Q: The target is a nitroreductase/quinone reductase family protein from Nocardia tengchongensis: MRFTPFWLNTRAYARILKVVTRLNTWIYVKTDGRRAARWDFFGSFRKDPLPIAVLTTVGRKSGVPRTVAVVYLPLEDDRIAFAASHCGQETLPNWFRNIQRNPDVTVQIAGDKYETRARILEPGSDERTHTWSLLARKNQEFAWMQRWAEREVPVLICELSPARVEGVGIV

The starting design is a 75-residue minibinder: MPRKLTRSEKLAHLARFATLQLAQLQDLANDDDPDGPGGRADYTFDDVLAYALSSGPLEQLQRQFQRFLRELERQ

Folding the sequences together gives this model.
Amino acid sequence: MRFTPFWLNTRAYARILKVVTRLNTWIYVKTDGRRAARWDFFGSFRKDPLPIAVLTTVGRKSGVPRTVAVVYLPLEDDRIAFAASHCGQETLPNWFRNIQRNPDVTVQIAGDKYETRARILEPGSDERTHTWSLLARKNQEFAWMQRWAEREVPVLICELSPARVEGVGIV
Amino acid sequence: MPRKLTRSEKLAHLARFATLQLAQLQDLANDDDPDGPGGRADYTFDDVLAYALSSGPLEQLQRQFQRFLRELERQ
Repeated sequence: MRFTPFWLNTRAYARILKVVTRLNTWIYVKTDGRRAARWDFFGSFRKDPLPIAVLTTVGRKSGVPRTVAVVYLPLEDDRIAFAASHCGQETLPNWFRNIQRNPDVTVQIAGDKYETRARILEPGSDERTHTWSLLARKNQEFAWMQRWAEREVPVLICELSPARVEGVGIV
Repeated sequence: MPRKLTRSEKLAHLARFATLQLAQLQDLANDDDPDGPGGRADYTFDDVLAYALSSGPLEQLQRQFQRFLRELERQ
């Protein structure tokens, strides 16, 4: 049986993405990352919302900081994982290509910013396999996207140190 | 044997996939291409949408969305 209406075509979906992206970005900036990372569209979902971090990477060509929202998995010992799934495409996301050139990143989760170094897990390693199993158990969509990609989805880990906040108004 | 997903569970998966595509759209706009929207320090949402609606990125998003819908119908 069809799950979605057949009238939900590409133009309708693009409009939904536009509206939701603007609202999500505005909320994330306005709340310093505290609300948009947990915003559950339609308010009907009982599962944990996707944890979203603001990831800043160094542009691989320009050297300019590039900031994107990426789903993360919290791990033990103040670590987090990212998966470069690219929604099941065979190509890699731009933020991952930037990390391949320069692994120094800034991770913002809610109001806390962490300057850290991304460590790309070795393909086929036990650590990658274990971390992937945790990601896929938490978010079945990753298992589907891994199958569609026809490549091993890269996984990376960031170790977080406590965020440092220098007095109000000091940069 | 794993049970079939309910309608509510399928809607939850749809919302999660849309969130992942929103992240993908932001990443596409924030490409480190000097001539693209990501070459600006303060890109706008309209820049992101214009890039996503170019023929290549839009076709990719369409294919991913259709694959996802087929997966949900199999569940």

How does it sit?

A: Helix 1 runs from target Glu141 past Tyr13 to Asn94, and the following loop meets target Arg60 and Arg66. Helix 2 lies against target Lys18 and Thr21, and helix 3 against target Leu8, Trp144 and Trp148. Every structure and binding outcome here comes from computation, not experiment.

Q: What comes of changing binder glutamine 21 to valine and arginine 67 to tyrosine?

A: Gln21 hydrogen-bonds to target Tyr13, and Arg67 rests on target Trp148. The pair is predicted to impair binding severely. No reliable placement emerges, so there are no new contacts to explain why.

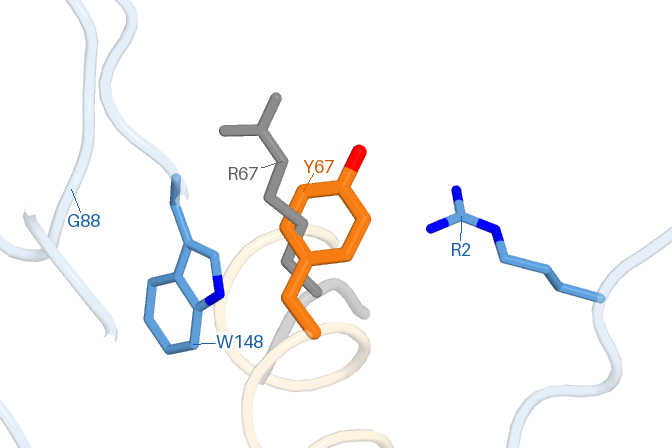
Arginine 67 to tyrosine near target Trp148, with the old side chain gray, the new one orange and target residues blue. Throughout, dashed lines are the polar contacts of just the one model drawn; a bond that most other predictions lack is treated as absent in the text.

Q: How about phenylalanine 17 to tyrosine and alanine 18 to tyrosine?

A: Both graze target Tyr13, with Phe17 also near target Met145. This step is predicted to be strongly deleterious. The binder's position becomes uncertain, possibly because the added bulk does not fit.

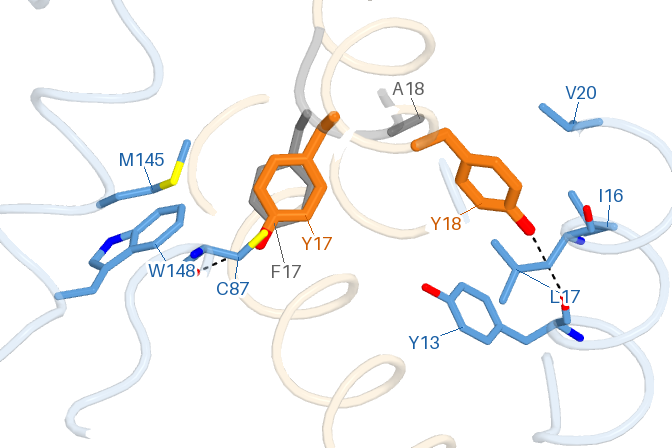
Phenylalanine 17 and alanine 18 to tyrosine, with target Tyr13, Leu17 and Met145.

Q: And aspartate 27 to glutamate with aspartate 31 to asparagine?

A: Asp27 hydrogen-bonds to the target backbone at Asn94 and Trp95, while Asp31 forms a salt bridge with target Arg60. The changes are predicted to impair binding. Glu27 keeps Asn94 but loses Trp95, and uncharged Asn31 gives up the bridge; either loss could matter.

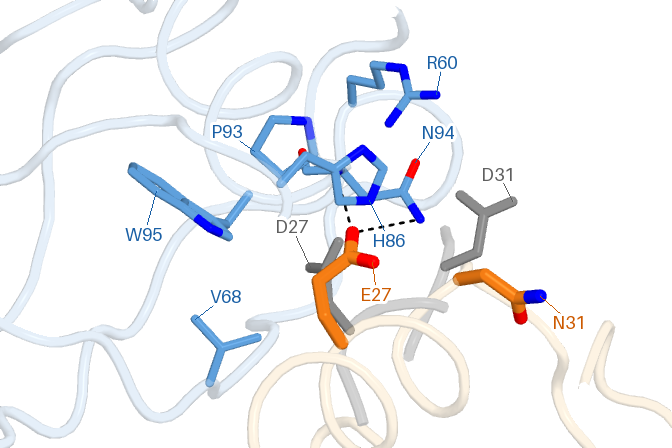
Aspartate 27 to glutamate and aspartate 31 to asparagine, with target Arg60, Asn94 and Trp95.

Q: What does asparagine 30 to glutamine do?

A: Asn30 touches target Arg66 and Val68 and bonds to the backbone of target Thr67. The substitution is predicted to be neutral and is not kept. Gln30 preserves that bond, suggesting either amide serves.

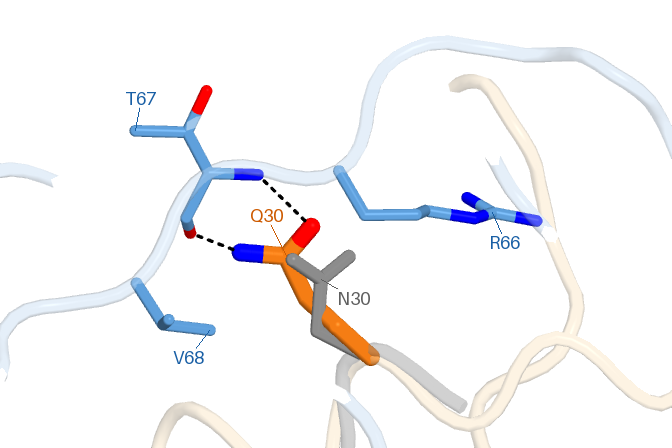
Asparagine 30 to glutamine beside target Arg66, Thr67 and Val68.

Q: What about lysine 10 to threonine and phenylalanine 65 to valine?

A: Lys10 lies against target Phe3, and Phe65 against target Leu8 and Tyr13. Together they are predicted to be deleterious substitutions. Thr10 still meets Phe3, but Val65 misses Leu8, so reduced nonpolar packing may contribute.

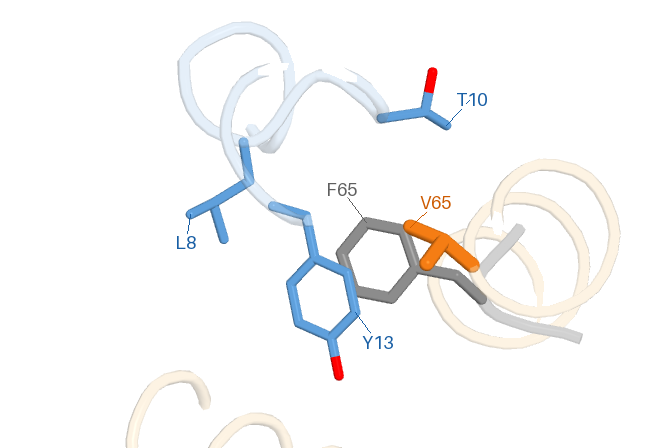
Phenylalanine 65 to valine, with target Leu8 and Tyr13.

Q: Suppose we change glutamine 24 to methionine, phenylalanine 45 to leucine, leucine 49 to serine and phenylalanine 65 to glutamate?

A: On the target, Gln24 touches His86 and Cys87, Phe45 touches Thr21 and Arg22, Leu49 meets Lys18, and Phe65 spans Leu8 and Tyr13. This set is predicted to impair binding. Many contacts survive, but Glu65 leaves Tyr13 and bonds to Leu8's backbone. Losing large hydrophobic side chains is a plausible cost.

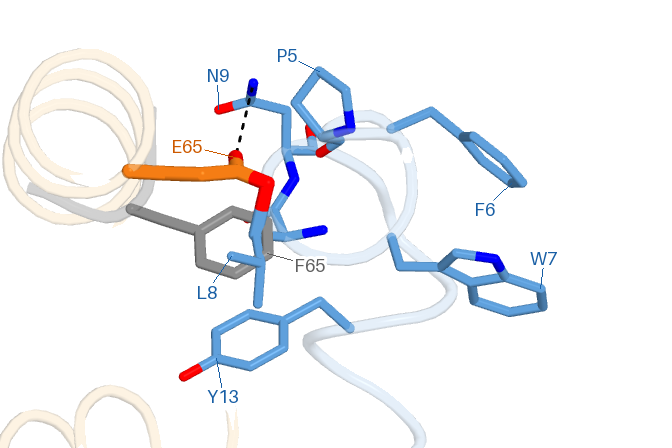
Phenylalanine 65 to glutamate, with target Leu8, Asn9 and Tyr13.

Q: And leucine 28 to valine?

A: Leu28 only brushes target Asn94. The substitution is predicted to improve binding and enters the best design so far. Val28 makes equally little contact, so any explanation is probably indirect: elsewhere, binder Phe17 settles against target Met145, and binder Ala23 against target Ala69.

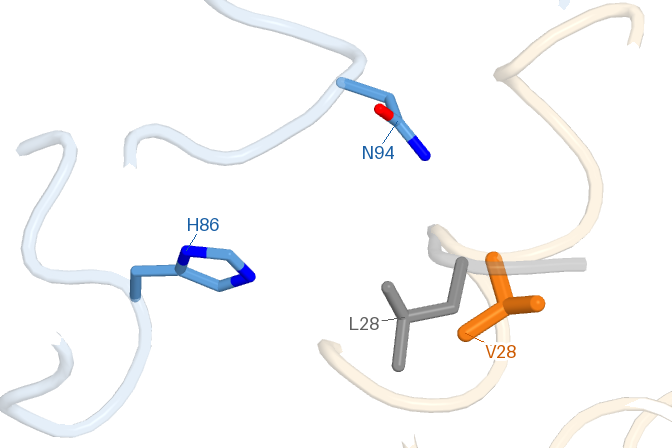
Leucine 28 to valine near target His86 and Asn94.

Q: What follows from threonine 19 to tyrosine and glutamate 71 to tyrosine?

A: Thr19 touches target Asp40 and Leu50 and bonds to the backbone of target Phe41. Glu71 lies on target Trp144 and Trp148 and pairs with target Arg147. The step is predicted to be highly deleterious. Tyr19 moves to target Trp39, and Tyr71 retains only Trp144. The lost salt bridge or crowding along helix 1 could be responsible.

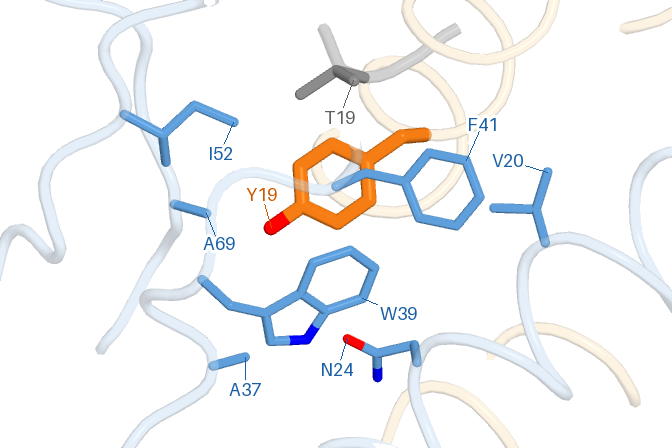
Threonine 19 to tyrosine, with target Trp39, Phe41 and Ile52.

Q: How do leucine 20 to phenylalanine and glycine 39 to asparagine fare?

A: Leu20 contacts target Val71, while Gly39 scarcely reaches target Arg66. The pair is predicted to be beneficial, and both carry forward. Phe20 adds target Glu141, Phe142 and Met145, and Asn39 hydrogen-bonds to Arg66. The ring may fill a largely hydrophobic hollow while the amide secures the loop, though their contributions cannot be separated.

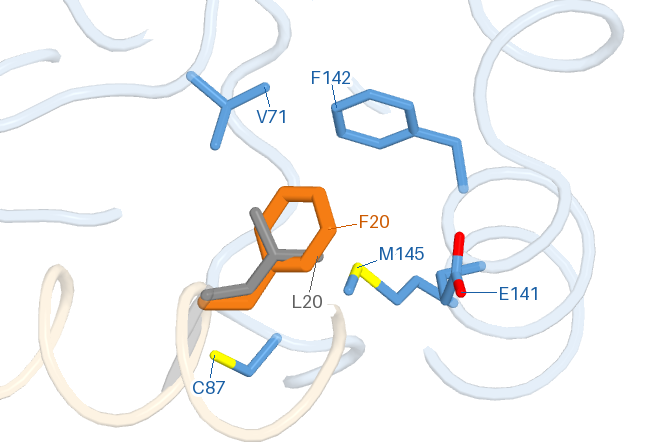
Leucine 20 to phenylalanine among target Val71, Glu141, Phe142 and Met145.

Q: What about alanine 15 to glutamate, threonine 19 to serine, phenylalanine 20 to tryptophan and tyrosine 43 to methionine?

A: Ala15 touches target Phe42, Thr19 meets target Asp40 and Leu50, Phe20 occupies its hollow, and Tyr43 has no stable partner. This combination is predicted to impair binding greatly. Glu15 hardly engages, Ser19 shifts to target Trp39, and Met43 stays free. Trp20 keeps the ring's contacts and adds target Asn139, so no single cause stands out.

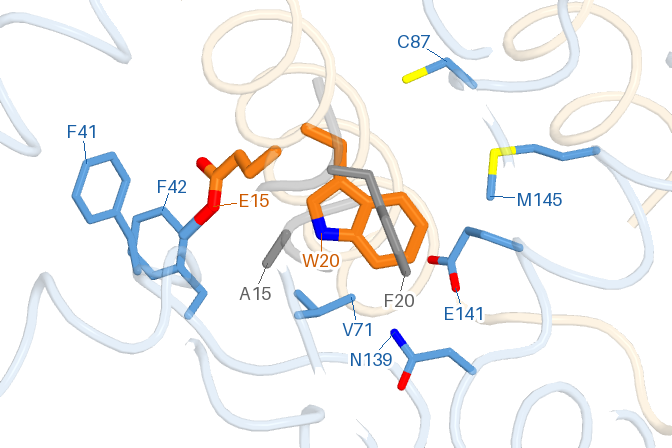
Phenylalanine 20 to tryptophan and alanine 15 to glutamate, with target Phe42, Val71 and Asn139.

Q: And glycine 38 to tyrosine?

A: Gly38 has no lasting target contact at this stage. Replacing it is predicted to be strongly deleterious. Tyr38 finds no partner either, so its contacts offer no explanation. The loop may need a backbone shape that glycine adopts more easily.

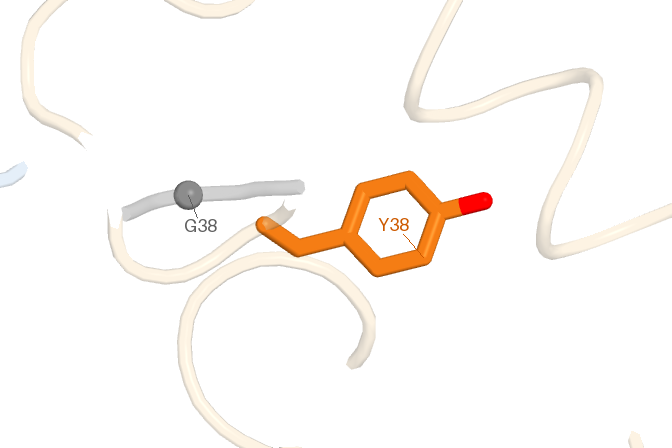
Glycine 38 to tyrosine, with the old binder overlaid on the new pose and no target residue close enough to draw.

Q: What happens with threonine 19 to isoleucine, glutamine 21 to valine, glutamine 26 to methionine and leucine 58 to alanine?

A: Thr19 bonds to target Asp40 and Gln21 to target Tyr13. Gln26 touches target Val68, and Leu58 covers target Thr10, Tyr13 and Ala14. These substitutions are predicted to impair binding. Ile19 and Val21 trade hydrogen bonds for nonpolar contacts, Met26 loosens, and Ala58 loses touch. Weaker engagement around Tyr13 may be the cost.

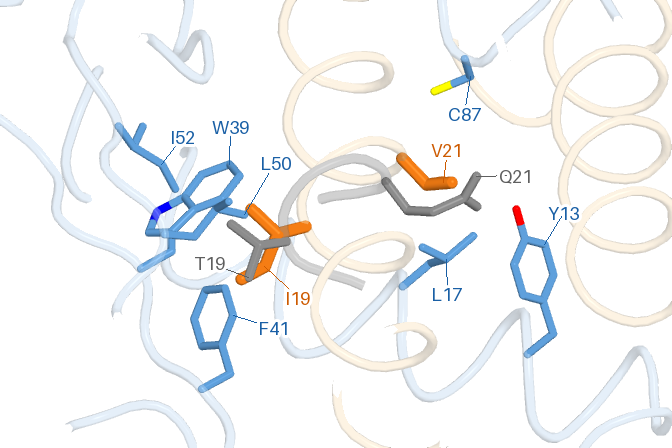
Threonine 19 to isoleucine and glutamine 21 to valine, with target Tyr13, Leu17, Trp39 and Leu50.

Q: And threonine 19 to glutamine alone?

A: Thr19 bonds to target Asp40 and rests on target Leu50. This is predicted to be neutral, so threonine stays. Gln19 touches target Phe42 and Leu50, suggesting the Asp40 bond is replaceable.

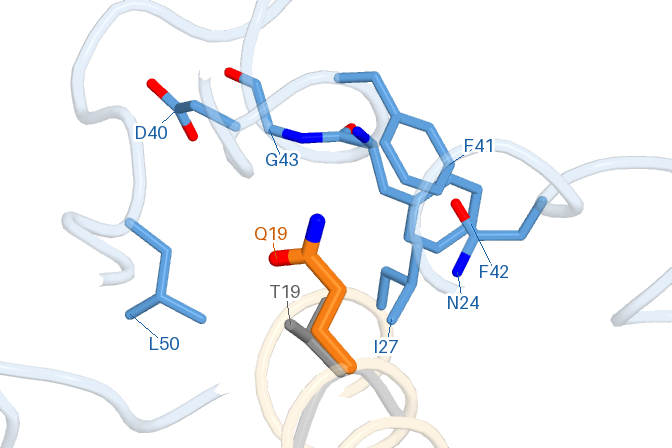
Threonine 19 to glutamine near target Asp40, Phe42 and Leu50.

Q: How about glutamine 21 to glycine with glutamine 24 to methionine?

A: The glutamines hydrogen-bond to target Tyr13 and His86, respectively. Exchanging them is predicted to impair binding sharply. Both bonds disappear, although Met24 still lies against His86. Glycine may also destabilize helix 1.

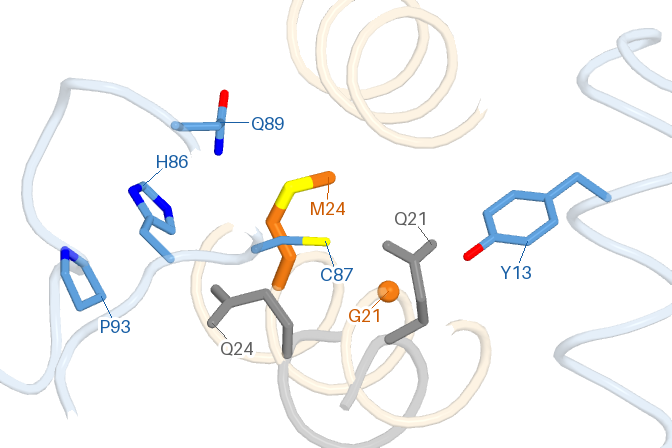
Glutamine 21 to glycine and glutamine 24 to methionine, with target Tyr13, His86 and Cys87.

Q: What do aspartate 46 to glutamate and phenylalanine 68 to methionine do?

A: Asp46 pairs with target Lys18, and Phe68 sits against target Trp144 and Trp148. The step is predicted to be neutral, and neither change is kept. Glu46 retains the salt bridge and Met68 the tryptophan contacts, so similar chemistry apparently suffices.

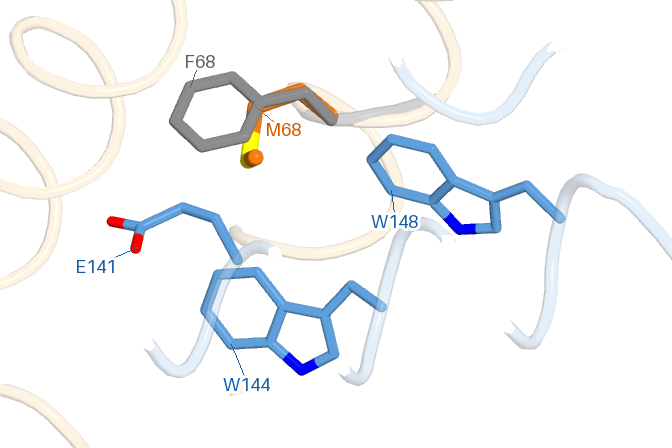
Phenylalanine 68 to methionine beside target Glu141, Trp144 and Trp148.

Q: And alanine 12 to glutamate with aspartate 32 to threonine?

A: Ala12 grazes target Arg46. Asp32 bonds to the target backbone from Arg60 to Ser62 and pairs with target Arg66. The result is predicted to be severely deleterious. Glu12 gains a salt bridge to Arg46, but Thr32 disengages and the binder shifts, suggesting that aspartate anchors the loop.

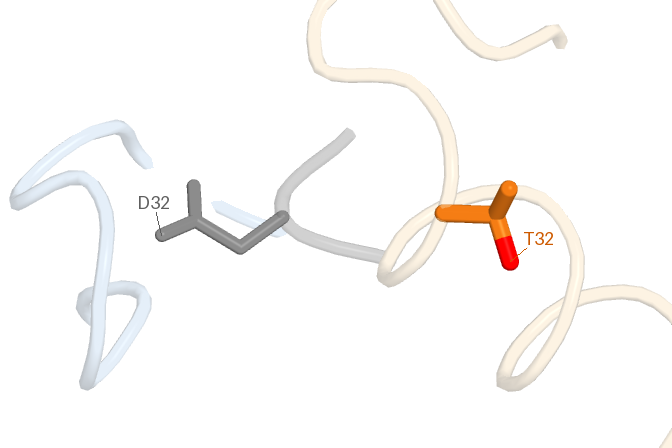
Aspartate 32 to threonine, with the old binder overlaid on the new pose and no target residue near enough to show.

Q: What about alanine 18 to leucine, alanine 23 to leucine, asparagine 30 to glutamine and aspartate 33 to glutamate?

A: Ala18 lacks a steady partner, Ala23 touches target Ala69, Asn30 bonds to target Thr67, and Asp33 skims target Arg66. This set is predicted to improve binding and joins the best design so far. Leu18 reaches target Phe41, Leu23 adds target Trp39 and Ile52, Gln30 keeps its bond, and Glu33 pairs with target Lys61. Hydrophobic packing and the new salt bridge are likely contributors, since Gln30 alone makes little difference in the starting design.

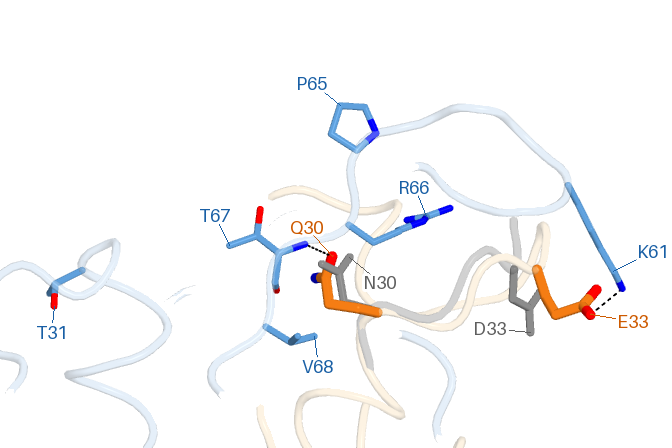
Asparagine 30 to glutamine and aspartate 33 to glutamate, with target Lys61, Arg66 and Thr67.

Q: How do alanine 15 to glutamate, leucine 22 to alanine, tyrosine 43 to serine and arginine 70 to aspartate fare?

A: Leu22 rests on target Leu17, while Ala15, Tyr43 and Arg70 only brush target Phe41, Lys30 and Thr4, respectively. The combination is predicted to be deleterious. Glu15 gains hydrogen bonds but sits near target Asp40, Ala22 meets target Val20 and Thr21 instead, and Ser43 and Asp70 have no stable partners. Charge repulsion and the lost leucine may outweigh the gains.

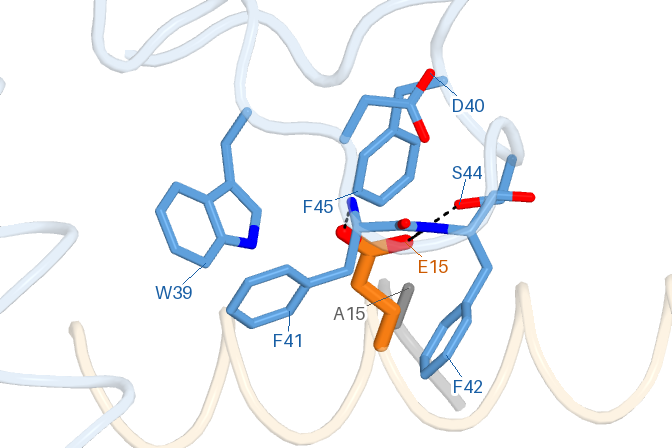
Alanine 15 to glutamate among target Asp40, Phe41, Phe42 and Ser44.

Q: Which design comes out best overall?

A: The best is this sequence: MPRKLTRSEKLAHLARFLTFQLLQLQDVAQDDEPDGPGNRADYTFDDVLAYALSSGPLEQLQRQFQRFLRELERQ

It carries Leu18, Phe20, Leu23, Val28, Gln30, Glu33 and Asn39. Together these are predicted to improve binding greatly over the start, with a confidently modelled interface.

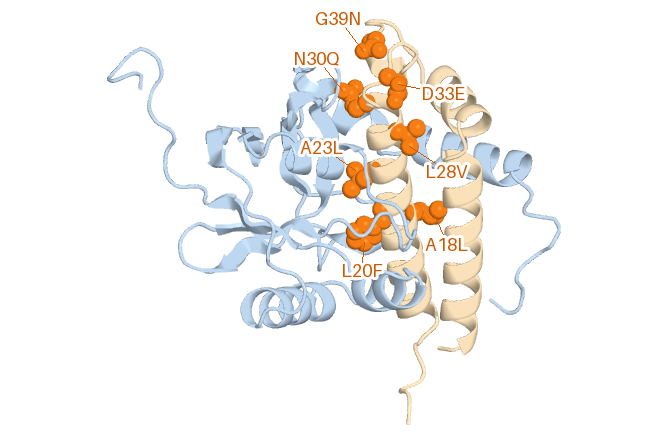
The final complex, with the target pale blue, the binder pale orange and substituted side chains as orange spheres.

Q: What does this target want from a binder?

A: The predictions favor hydrophobic side chains along helix 1: Phe20 against target Val71, Phe142 and Met145, and leucines at 18 and 23 against target Phe41 and Trp39. Beside them they favor Gln21 bonding to target Tyr13, and valine over leucine at 28. Acidic residues suit the next stretch, with Asp27 at the backbone of target Asn94 and Trp95, and Asp31, Asp32 and Glu33 facing target Arg60, Arg66 and Lys61. On helix 3, they favor large nonpolar groups at 58, 65 and 68 for the target's aromatic patches, and Glu71 opposite target Arg147.

They disfavor tyrosine in place of binder Gly38. Less certainly, because these changes come in groups, they also disfavor glutamate at 15, shrinking Phe65, and giving up the polar contacts of Gln21 or Asp32.